# Reshaping a nanobody against a DUF429 domain-containing protein

The target, a DUF429 domain-containing protein: MKIVAIDPGETTGWSTWETEGLKKLDGGQAPLWEFVDALDMALDPANPDIGFDNEVTAALRGVKQIVCEDWAIYPREAESGALNWDKCRTARGIGAIELIARRYVVPLKLQPAAIKETAKAMGAEDLFVAPLHENRHENDSAYHAVHFTYREAAKAAGA

The starting nanobody: QVQLQESGGGLVQAGGSLRLSCAASGSIFFVLIMGWYRQAPGKEREFVATIKAGGGTEYADSVKGRFTISRDNAKNTVYLQMNSLKPEDTAVYYCAVKALPLGADPRPTIYWGQGTQVTVSS

Here is the predicted structure of the unmutated complex.
């Protein structure tokens, strides 16, 4: 199954995977709203690939599952004044991704940021070819892909 | 459990080539790193080469430019192409695999092969 994993933010990291064999297909970084636009274009069945897609749109075609890091504003953060503008902008981006997933009937899994430490403990960094510091946001998305794929495999084995 | 099967060892003249293979099988979610270590008589086991699932490689200085590691992720198989062999390369070569077992909370685990003899004569 082809999936996209997303680390949303001002610079959004993304990666696409074939879950069978945990194979990375593509990845990159893009400004948040350029990524959102590419996702909308790639998932719209009325927008066939009859022209030259940009690289991000082309990579996202055929995605059957979206996995996105969750950026929730917790009540304690709102009450304490710990909110910042980057969290608010990211939450709006996640909202747009949720709307796109609903519109095109593509499953969406929101995953807490804490899963990245679990994925690191599983050794997910051994999947990376490039130095982490060069593609940090793309690599952050990869942790979500690895964790999601493991959890789905564990459910299938235990169900 | 996880089983490793090495092959491709043998006797070769100095300057010759051999290709080692190692296949990992069993209850595996994912193979993270595959590699080769070697042990000559009376010496400690030493690092030769590793390859990550993403393709990143690392080599011991003594084999750089002569040995090439590769892997086939679909078959969970690692290869070591050994060129320009020297008598100093004579050792038992061990496959090593770092993998996540399928099942409960997975922890990366290192598995070792039984070893395959490589002998380089002058």
């Amino acid at each position: 199954m082809k999936i996209v994993a997303i680390d949303p933010g001002e610079t959004t990291g993304w990666s696409t995977w074939e879950t069978e064999g945990l194979k990375k297909l593509d990845g990159g970084q893009a400004p948040l709203w350029e990524f959102v636009d590419a996702l909308d274009m790639a998932l719209d069945p009325a927008n066939p690939d009859i022209g030259f897609d940009n690289e991000v749109t082309a990579a996202l075609r055929g995605v059957k599952q979206i996995v996105c890091e969750d950026w929730a504003i917790y009540p304690r953060e709102a009450e304490s004044g710990a909110l910042n503008w980057d969290k608010c902008r990211t939450a709006r981006g996640i909202g747009a991704i949720e709307l796109i997933a609903r519109r095109y009937v593509v499953p969406l899994k929101l995953q807490p940021a804490a899963i990245k430490e679990t994925a690191k403990a599983m050794g997910a960094e051994d999947l990376f070819v490039a130095p982490l510091h060069e593609n940090r946001h793309e690599n952050d998305s990869a942790y979500h892909a690895v964790h999601f794929t493991y959890r789905e495999a564990a459910k299938a084995a235990g169900a | 459990q996880v089983q490793l099967q090495e092959s491709g060892g043998g006797l070769v003249q100095a300057g010759g080539s051999l290709r080692l293979s190692c296949a990992a099988s069993g209850s595996i979610f994912f193979v993270l790193i595959m590699g080769w270590y070697r042990q000559a008589p009376g010496k400690e086991r030493e690092f030769v080469a590793t390859i990550k699932a993403g393709g990143g490689t690392e080599y011991a200085d003594s084999v750089k430019g002569r040995f090439t590691i590769s892997r086939d992720n679909a078959k969970n198989t690692v290869y070591l192409q050994m060129n320009s062999l020297k008598p100093e390369d004579t050792a038992v070569y061990y496959c090593a695999v770092k993998a996540l077992p399928l099942g409960a909370d997975p922890r990366p685990t290192i598995y070792w092969g039984q070893g395959t003899q490589v002998t380089v004569s002058s």

The site is a largely hydrophobic patch of helices and loops with one acidic side chain, D126. Target residues M122, D126 and L127 lie along one stretch, while T149, Y150 and A153 line a helix near the C-terminus. The nanobody meets them with its three binding loops, CDR1, CDR2 and CDR3. Numbering is sequential along each chain and follows no antibody scheme.

Every structure here is computed, and every effect on binding is a model's judgment of the interface rather than a measurement. Each variant is built on the best design so far, called the parent.

## Around the target's D126 and M122

The first variant pairs I33R in CDR1 with K98R in CDR3. In the parent, I33 rests against the target's D126 and K98 forms a salt bridge with it. The thing to know about this pair is that it leaves the predicted interaction about the same. Both arginines form salt bridges with D126, so a second positive partner for one carboxylate may add little here. The parent stays.

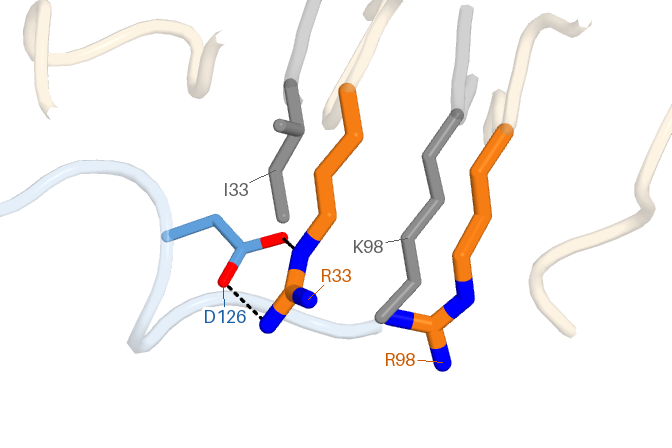
I33R and K98R beside target D126, with old side chains in gray, new ones in orange and target residues in blue. Dashes in these pictures mark polar contacts in a single prediction; some don't hold up in repeat predictions, and the text doesn't count them.

Next come G54D in CDR2 and P106E in CDR3. G54 only grazes the target's D126 and L127, while P106 sits against M122 and Y150. In this variant, predicted recognition of the target is poorer than in the parent. No reliable bound arrangement emerges, so the new contacts are unknown. An acid near D126 could be repelled, and another could be a poor match for M122 and Y150.

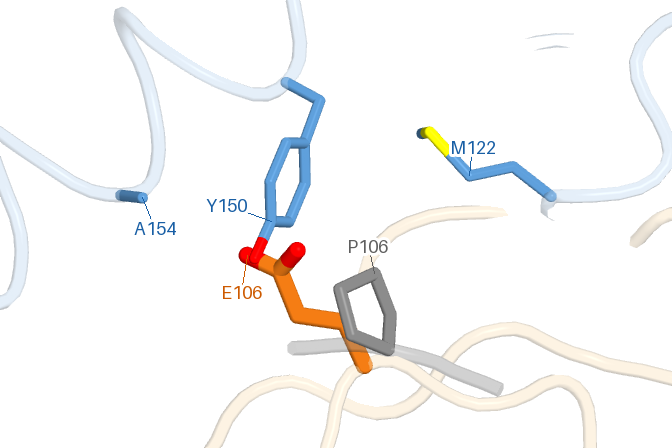
P106E with target M122, Y150 and A154, the variant laid onto the parent's pose.

P106R puts a positive charge in place of that same proline against the target's M122 and Y150. Compared with the parent, it is predicted to reduce affinity. The binder again cannot be placed with confidence. The position probably suits proline's compact, nonpolar ring, or the bend it holds in the loop.

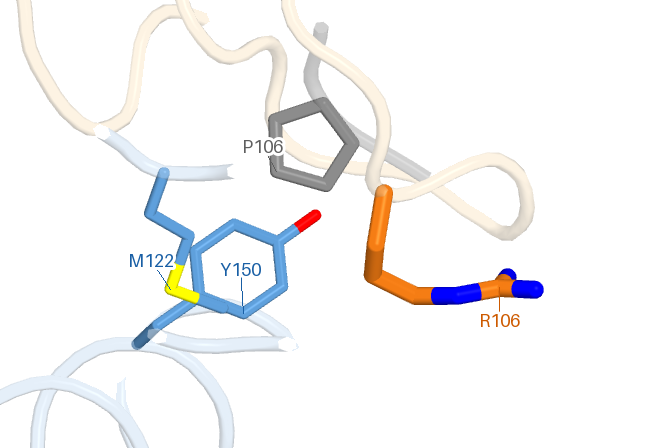
P106R beside target M122 and Y150.

K98R returns, now with R107V, also in CDR3. K98 makes its salt bridge to the target's D126, and R107 has no consistent contact. It seems that this pair, placed in the parent, is favorable to predicted binding, and it becomes the new parent. R98 only brushes D126 and V107 makes no steady contact, but the binder's L102 gains packing against the target's Y150. The loop may settle differently, though neither substitution can be credited alone.

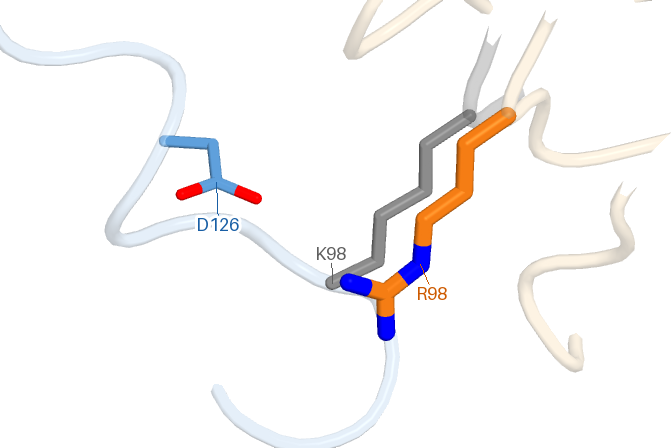
K98R beside target D126.

K52R in CDR2 comes with I110E in CDR3. In the new parent, K52 has only a glancing contact with the target's D126, and I110 has no stable partner on the target. The thing to know here is that the computed interaction hardly changes, so neither substitution is kept. R52 does form a salt bridge with D126, while E110 stays uninvolved. The bridge may only repay the cost of drawing two charges out of water.

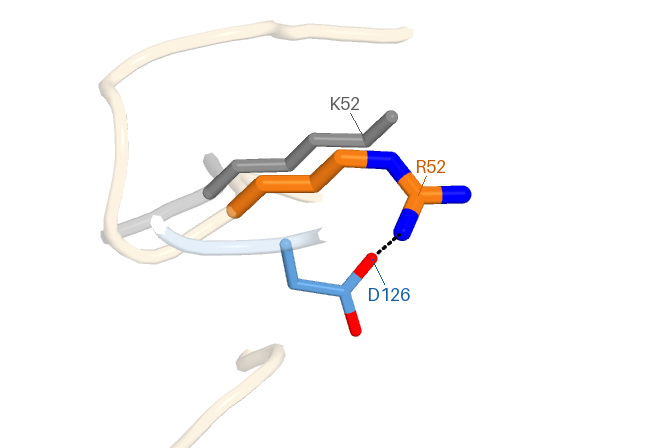
K52R beside target D126.

## The CDR3 prolines near the target's Y150 and M122

P101K replaces a CDR3 proline that just skims the target's Y150. In the P101K variant, modelled recognition is poorer than in the parent, which is retained. There is no dependable pose to explain why. Proline restricts the backbone, and this particular parent may rely on that restraint.

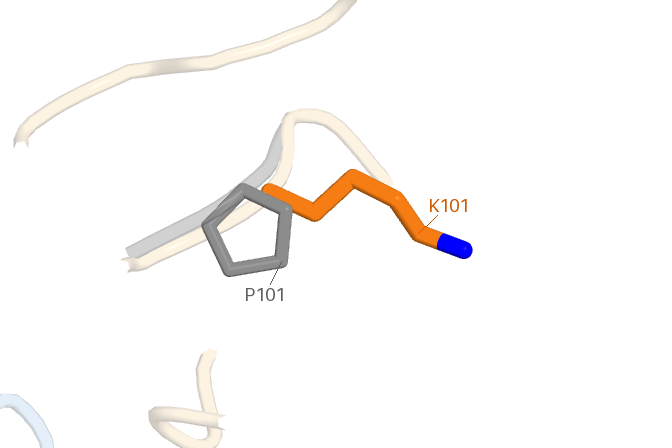
P101K, with no target residue close enough to be drawn.

P101T and P108W replace that proline and a second one, which lies against the target's M122. Compared with the parent, the pair is predicted to reduce affinity sharply. The model finds no convincing placement. Losing two prolines could loosen CDR3, and tryptophan may be too large for the space beside M122.

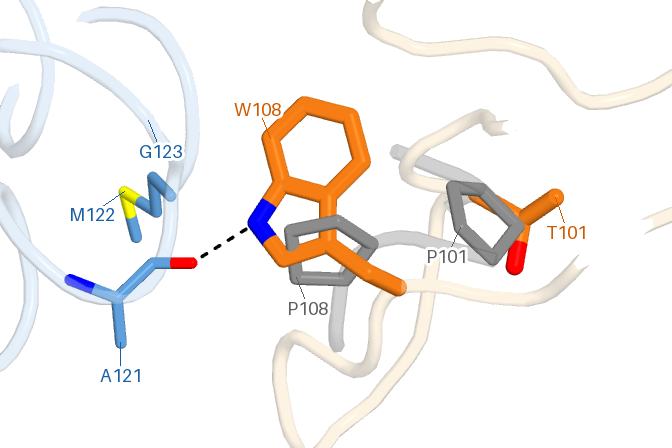
P108W and P101T, with target A121, M122 and G123.

## CDR1, CDR2 and the two sides of the site

The next variant changes all three loops, with I33R in CDR1, G56I in CDR2 and I110R in CDR3. None of the old residues holds a steady contact with the target in this parent. It seems that the trio is strongly favorable to predicted binding, and all three substitutions are carried forward.

R33 forms a salt bridge with the target's D126, I56 reaches A130 in a target loop, and R110 makes no lasting contact. Nearby, the binder's K52 now packs against D126, and its A53 gains a backbone-to-backbone hydrogen bond with D126 and packing against L127. A plausible reading is that isoleucine gives CDR2 a hydrophobic foothold that helps seat its backbone, but the three substitutions' shares cannot be separated.

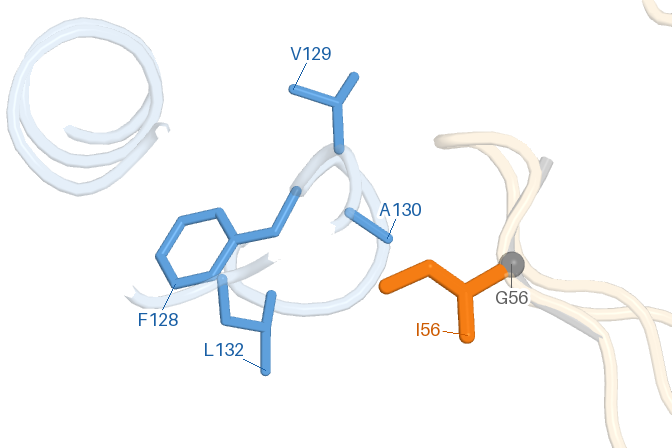
G56I with target F128, V129, A130 and L132, the old binder laid onto the new pose.

L32G in CDR1 and L102F in CDR3 exchange two leucines. L32 covers the target's G123 and D126, and L102 lies on Y150 and A153. The thing to know about this pair is that it greatly weakens the predicted interaction. G32 scarcely reaches D126, and F102 keeps A153 but loses Y150. Glycine probably leaves a gap, while the rigid phenyl ring may fit the helix less well than leucine.

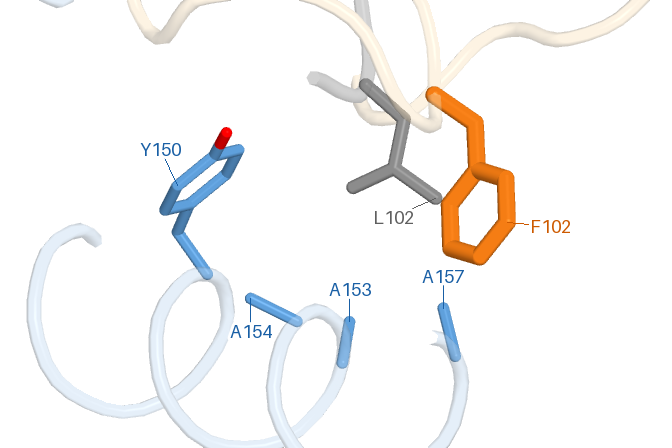
L102F with target Y150, A153, A154 and A157.

K52I and G54N in CDR2 are combined with L102I. In the parent, K52 leans on the target's D126, G54 hydrogen bonds to it backbone to backbone, and L102 contacts Y150 and A153. In this variant, predicted recognition is far poorer than in the parent. With no trustworthy pose, the cause is open. The variant removes a positive charge near D126, and the CDR2 backbone may need glycine's freedom to make its hydrogen bond.

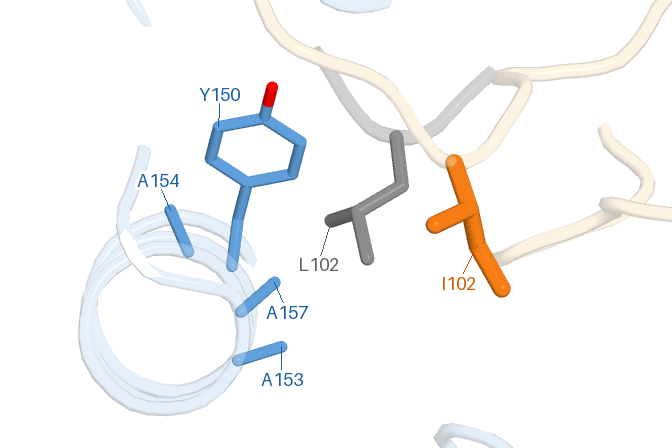
L102I with target Y150, A153, A154 and A157, the variant laid onto the parent's pose.

L32F enlarges the side chain over the target's G123 and D126, while I56S makes the one on A130 small and polar. Compared with the parent, the pair is predicted to lower affinity substantially. F32 keeps leucine's contacts and adds M122, but S56 lets go of A130, and the binder's A53 loses both its hydrogen bond to D126 and its packing on L127. The extra CDR1 contact apparently cannot make up for a looser CDR2.

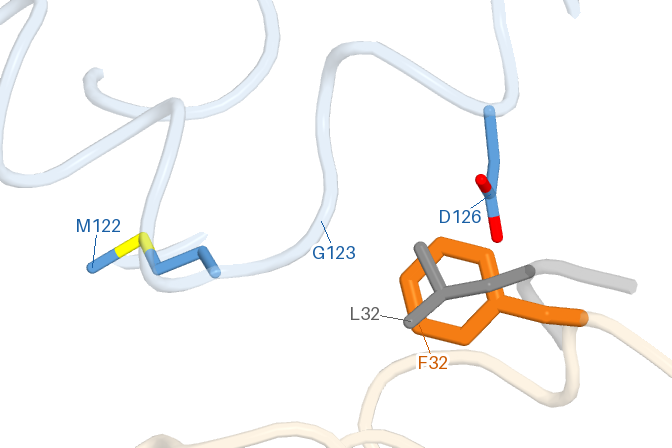
L32F with target M122, G123 and D126.

L32F appears again with R33T, so both the leucine on the target's G123 and D126 and the arginine bridging to D126 are replaced. It seems that this combination is highly unfavorable to computed binding. The model cannot settle on a pose. Threonine cannot form the salt bridge, which may matter, although phenylalanine is common to both of these variants and could be a burden itself.

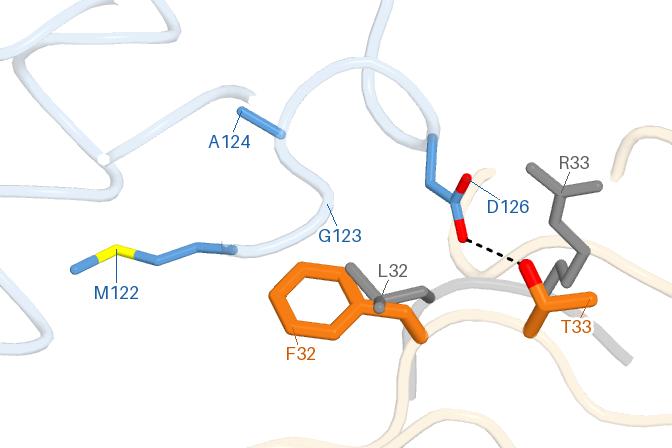
L32F and R33T with target M122, G123, A124 and D126.

## Along the target's Y150 helix

F29M, G54M and L102W alter one residue in each loop. F29 touches the target's L22, T149, Y150 and A153, G54 bonds to the backbone of D126, and L102 rests on Y150 and A153. The thing to know about this set is that it leaves the predicted interaction much weaker. Its placement is too uncertain to read contacts from. Added bulk at 54 or 102 could crowd the interface, and methionine lacks the broad aromatic face of F29.

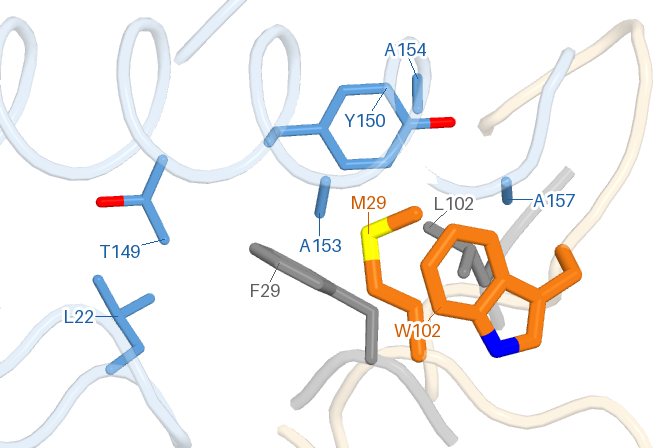
F29M and L102W with target L22, T149, Y150, A153, A154 and A157.

I56W and L102I put different hydrophobic side chains at the contact with the target's A130 and the one with Y150 and A153. In this variant, expected recognition falls far below the parent's. W56 finds no steady contact, and I102 only skims Y150, A154 and A157. The binder's A53 also loses its hold on D126 and L127, just as in the variant with serine at 56. Shape therefore seems to matter as well as hydrophobicity.

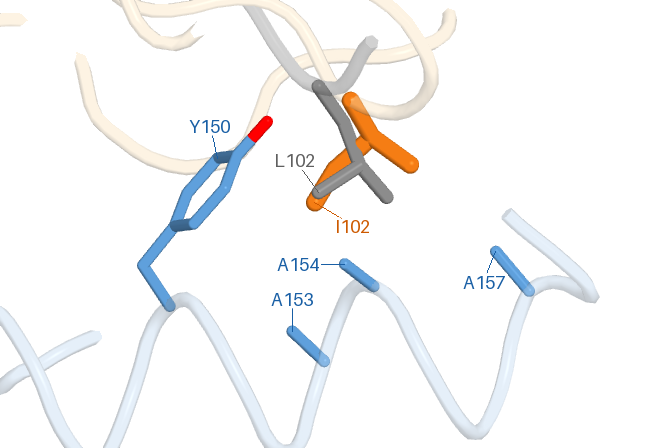
L102I with target Y150, A153, A154 and A157.

P106R is now tried in the current parent, where the proline still nestles against the target's M122 and Y150. Compared with that parent, it is predicted to reduce affinity greatly, and no reliable pose results. The same lone substitution has now cost two different parents, which supports a need for proline's packing or stiffness here.

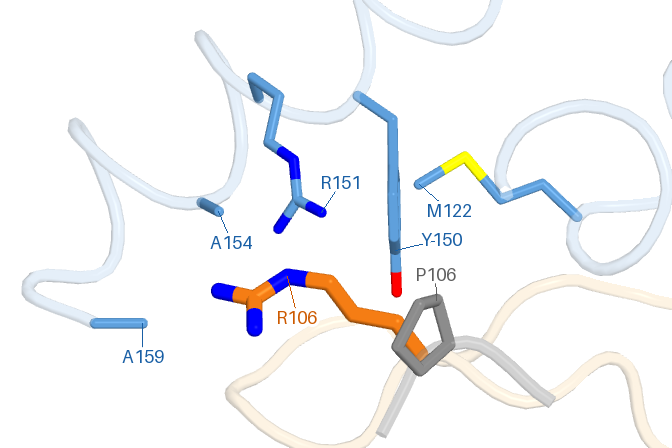
P106R with target M122, Y150, R151, A154 and A159.

P101K also returns, again replacing a proline in light contact with the target's Y150. It seems that in this parent P101K is favorable to predicted binding, and it is kept. K101 makes a backbone hydrogen bond to Y150, the binder's L102 adds the target's A154, and its F29 gives up L22.

Because the new bond involves backbone, the gain may owe more to loop geometry than to lysine's charge. The same substitution set back the earlier parent, so CDR3 can perhaps use the extra freedom only once the other loops are well seated.

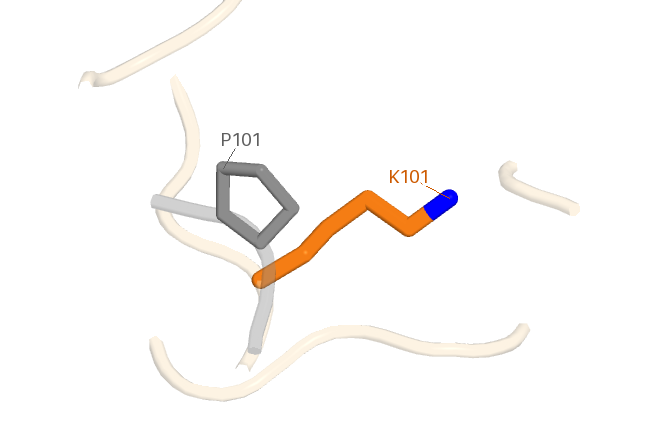
P101K in close-up, where no target residue lies near enough to be shown.

F29Q and L102M change two residues on the target helix, where F29 meets T149, Y150 and A153, and L102 meets Y150, A153 and A154. The thing to know about this pair is that it severely weakens the modelled interaction. Q29 retains only Y150, M102 has no stable contact, and the hydrogen bond from K101 disappears. A polar amide and a flexible methionine probably cover this nonpolar surface less well.

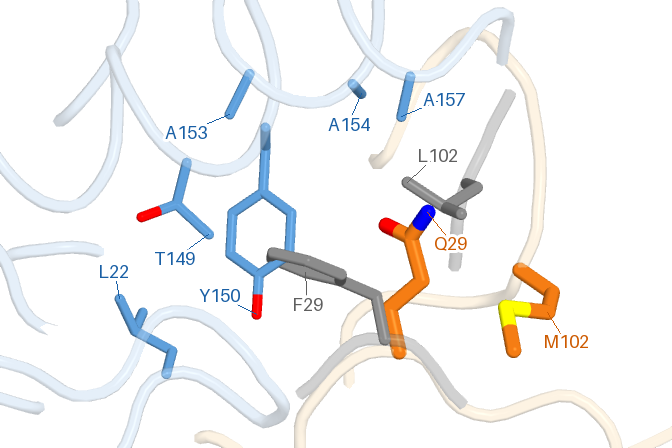
F29Q and L102M with target L22, T149, Y150, A153, A154 and A157.

## The whole interface

The best design carries I33R, G56I, K98R, P101K, R107V and I110R. It is predicted to bind far better than the starting nanobody, and its interface is modelled with confidence.

Its sequence: QVQLQESGGGLVQAGGSLRLSCAASGSIFFVLRMGWYRQAPGKEREFVATIKAGGITEYADSVKGRFTISRDNAKNTVYLQMNSLKPEDTAVYYCAVRALKLGADPVPTRYWGQGTQVTVSS

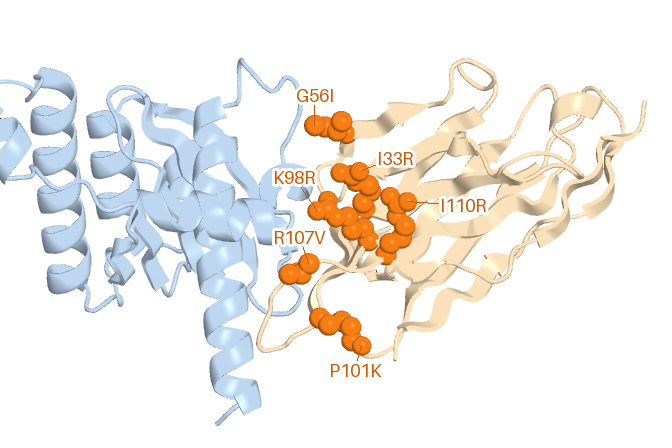
The final complex, with the target in pale blue, the binder in pale orange and side chains that differ from the start as orange spheres.

On the target's Y150 helix and M122, the predictions favor closely fitting nonpolar side chains: phenylalanine at binder position 29, leucine at 102 and prolines at 106 and 108. Only P106 is tested alone, so the case for the others rests on combined substitutions. F30 and L100 also pack against the target but are never varied.

Around the target's D126, the favored binder has leucine at 32, arginine at 33 and lysine at 52, with A53 and G54 close enough for backbone hydrogen bonds. A medium-sized branched side chain, I56, extends the interface to the target's A130 and L132. With these in place, lysine at 101 is preferred to proline.

The predictions argue against a charge at 106, and against combinations that enlarge G54, remove the ring at 29, or reshape the side chains at 32, 56 and 102. Adding salt bridges to D126 is not enough by itself. The predicted gains come when packing spreads across the site, often together with new backbone hydrogen bonds.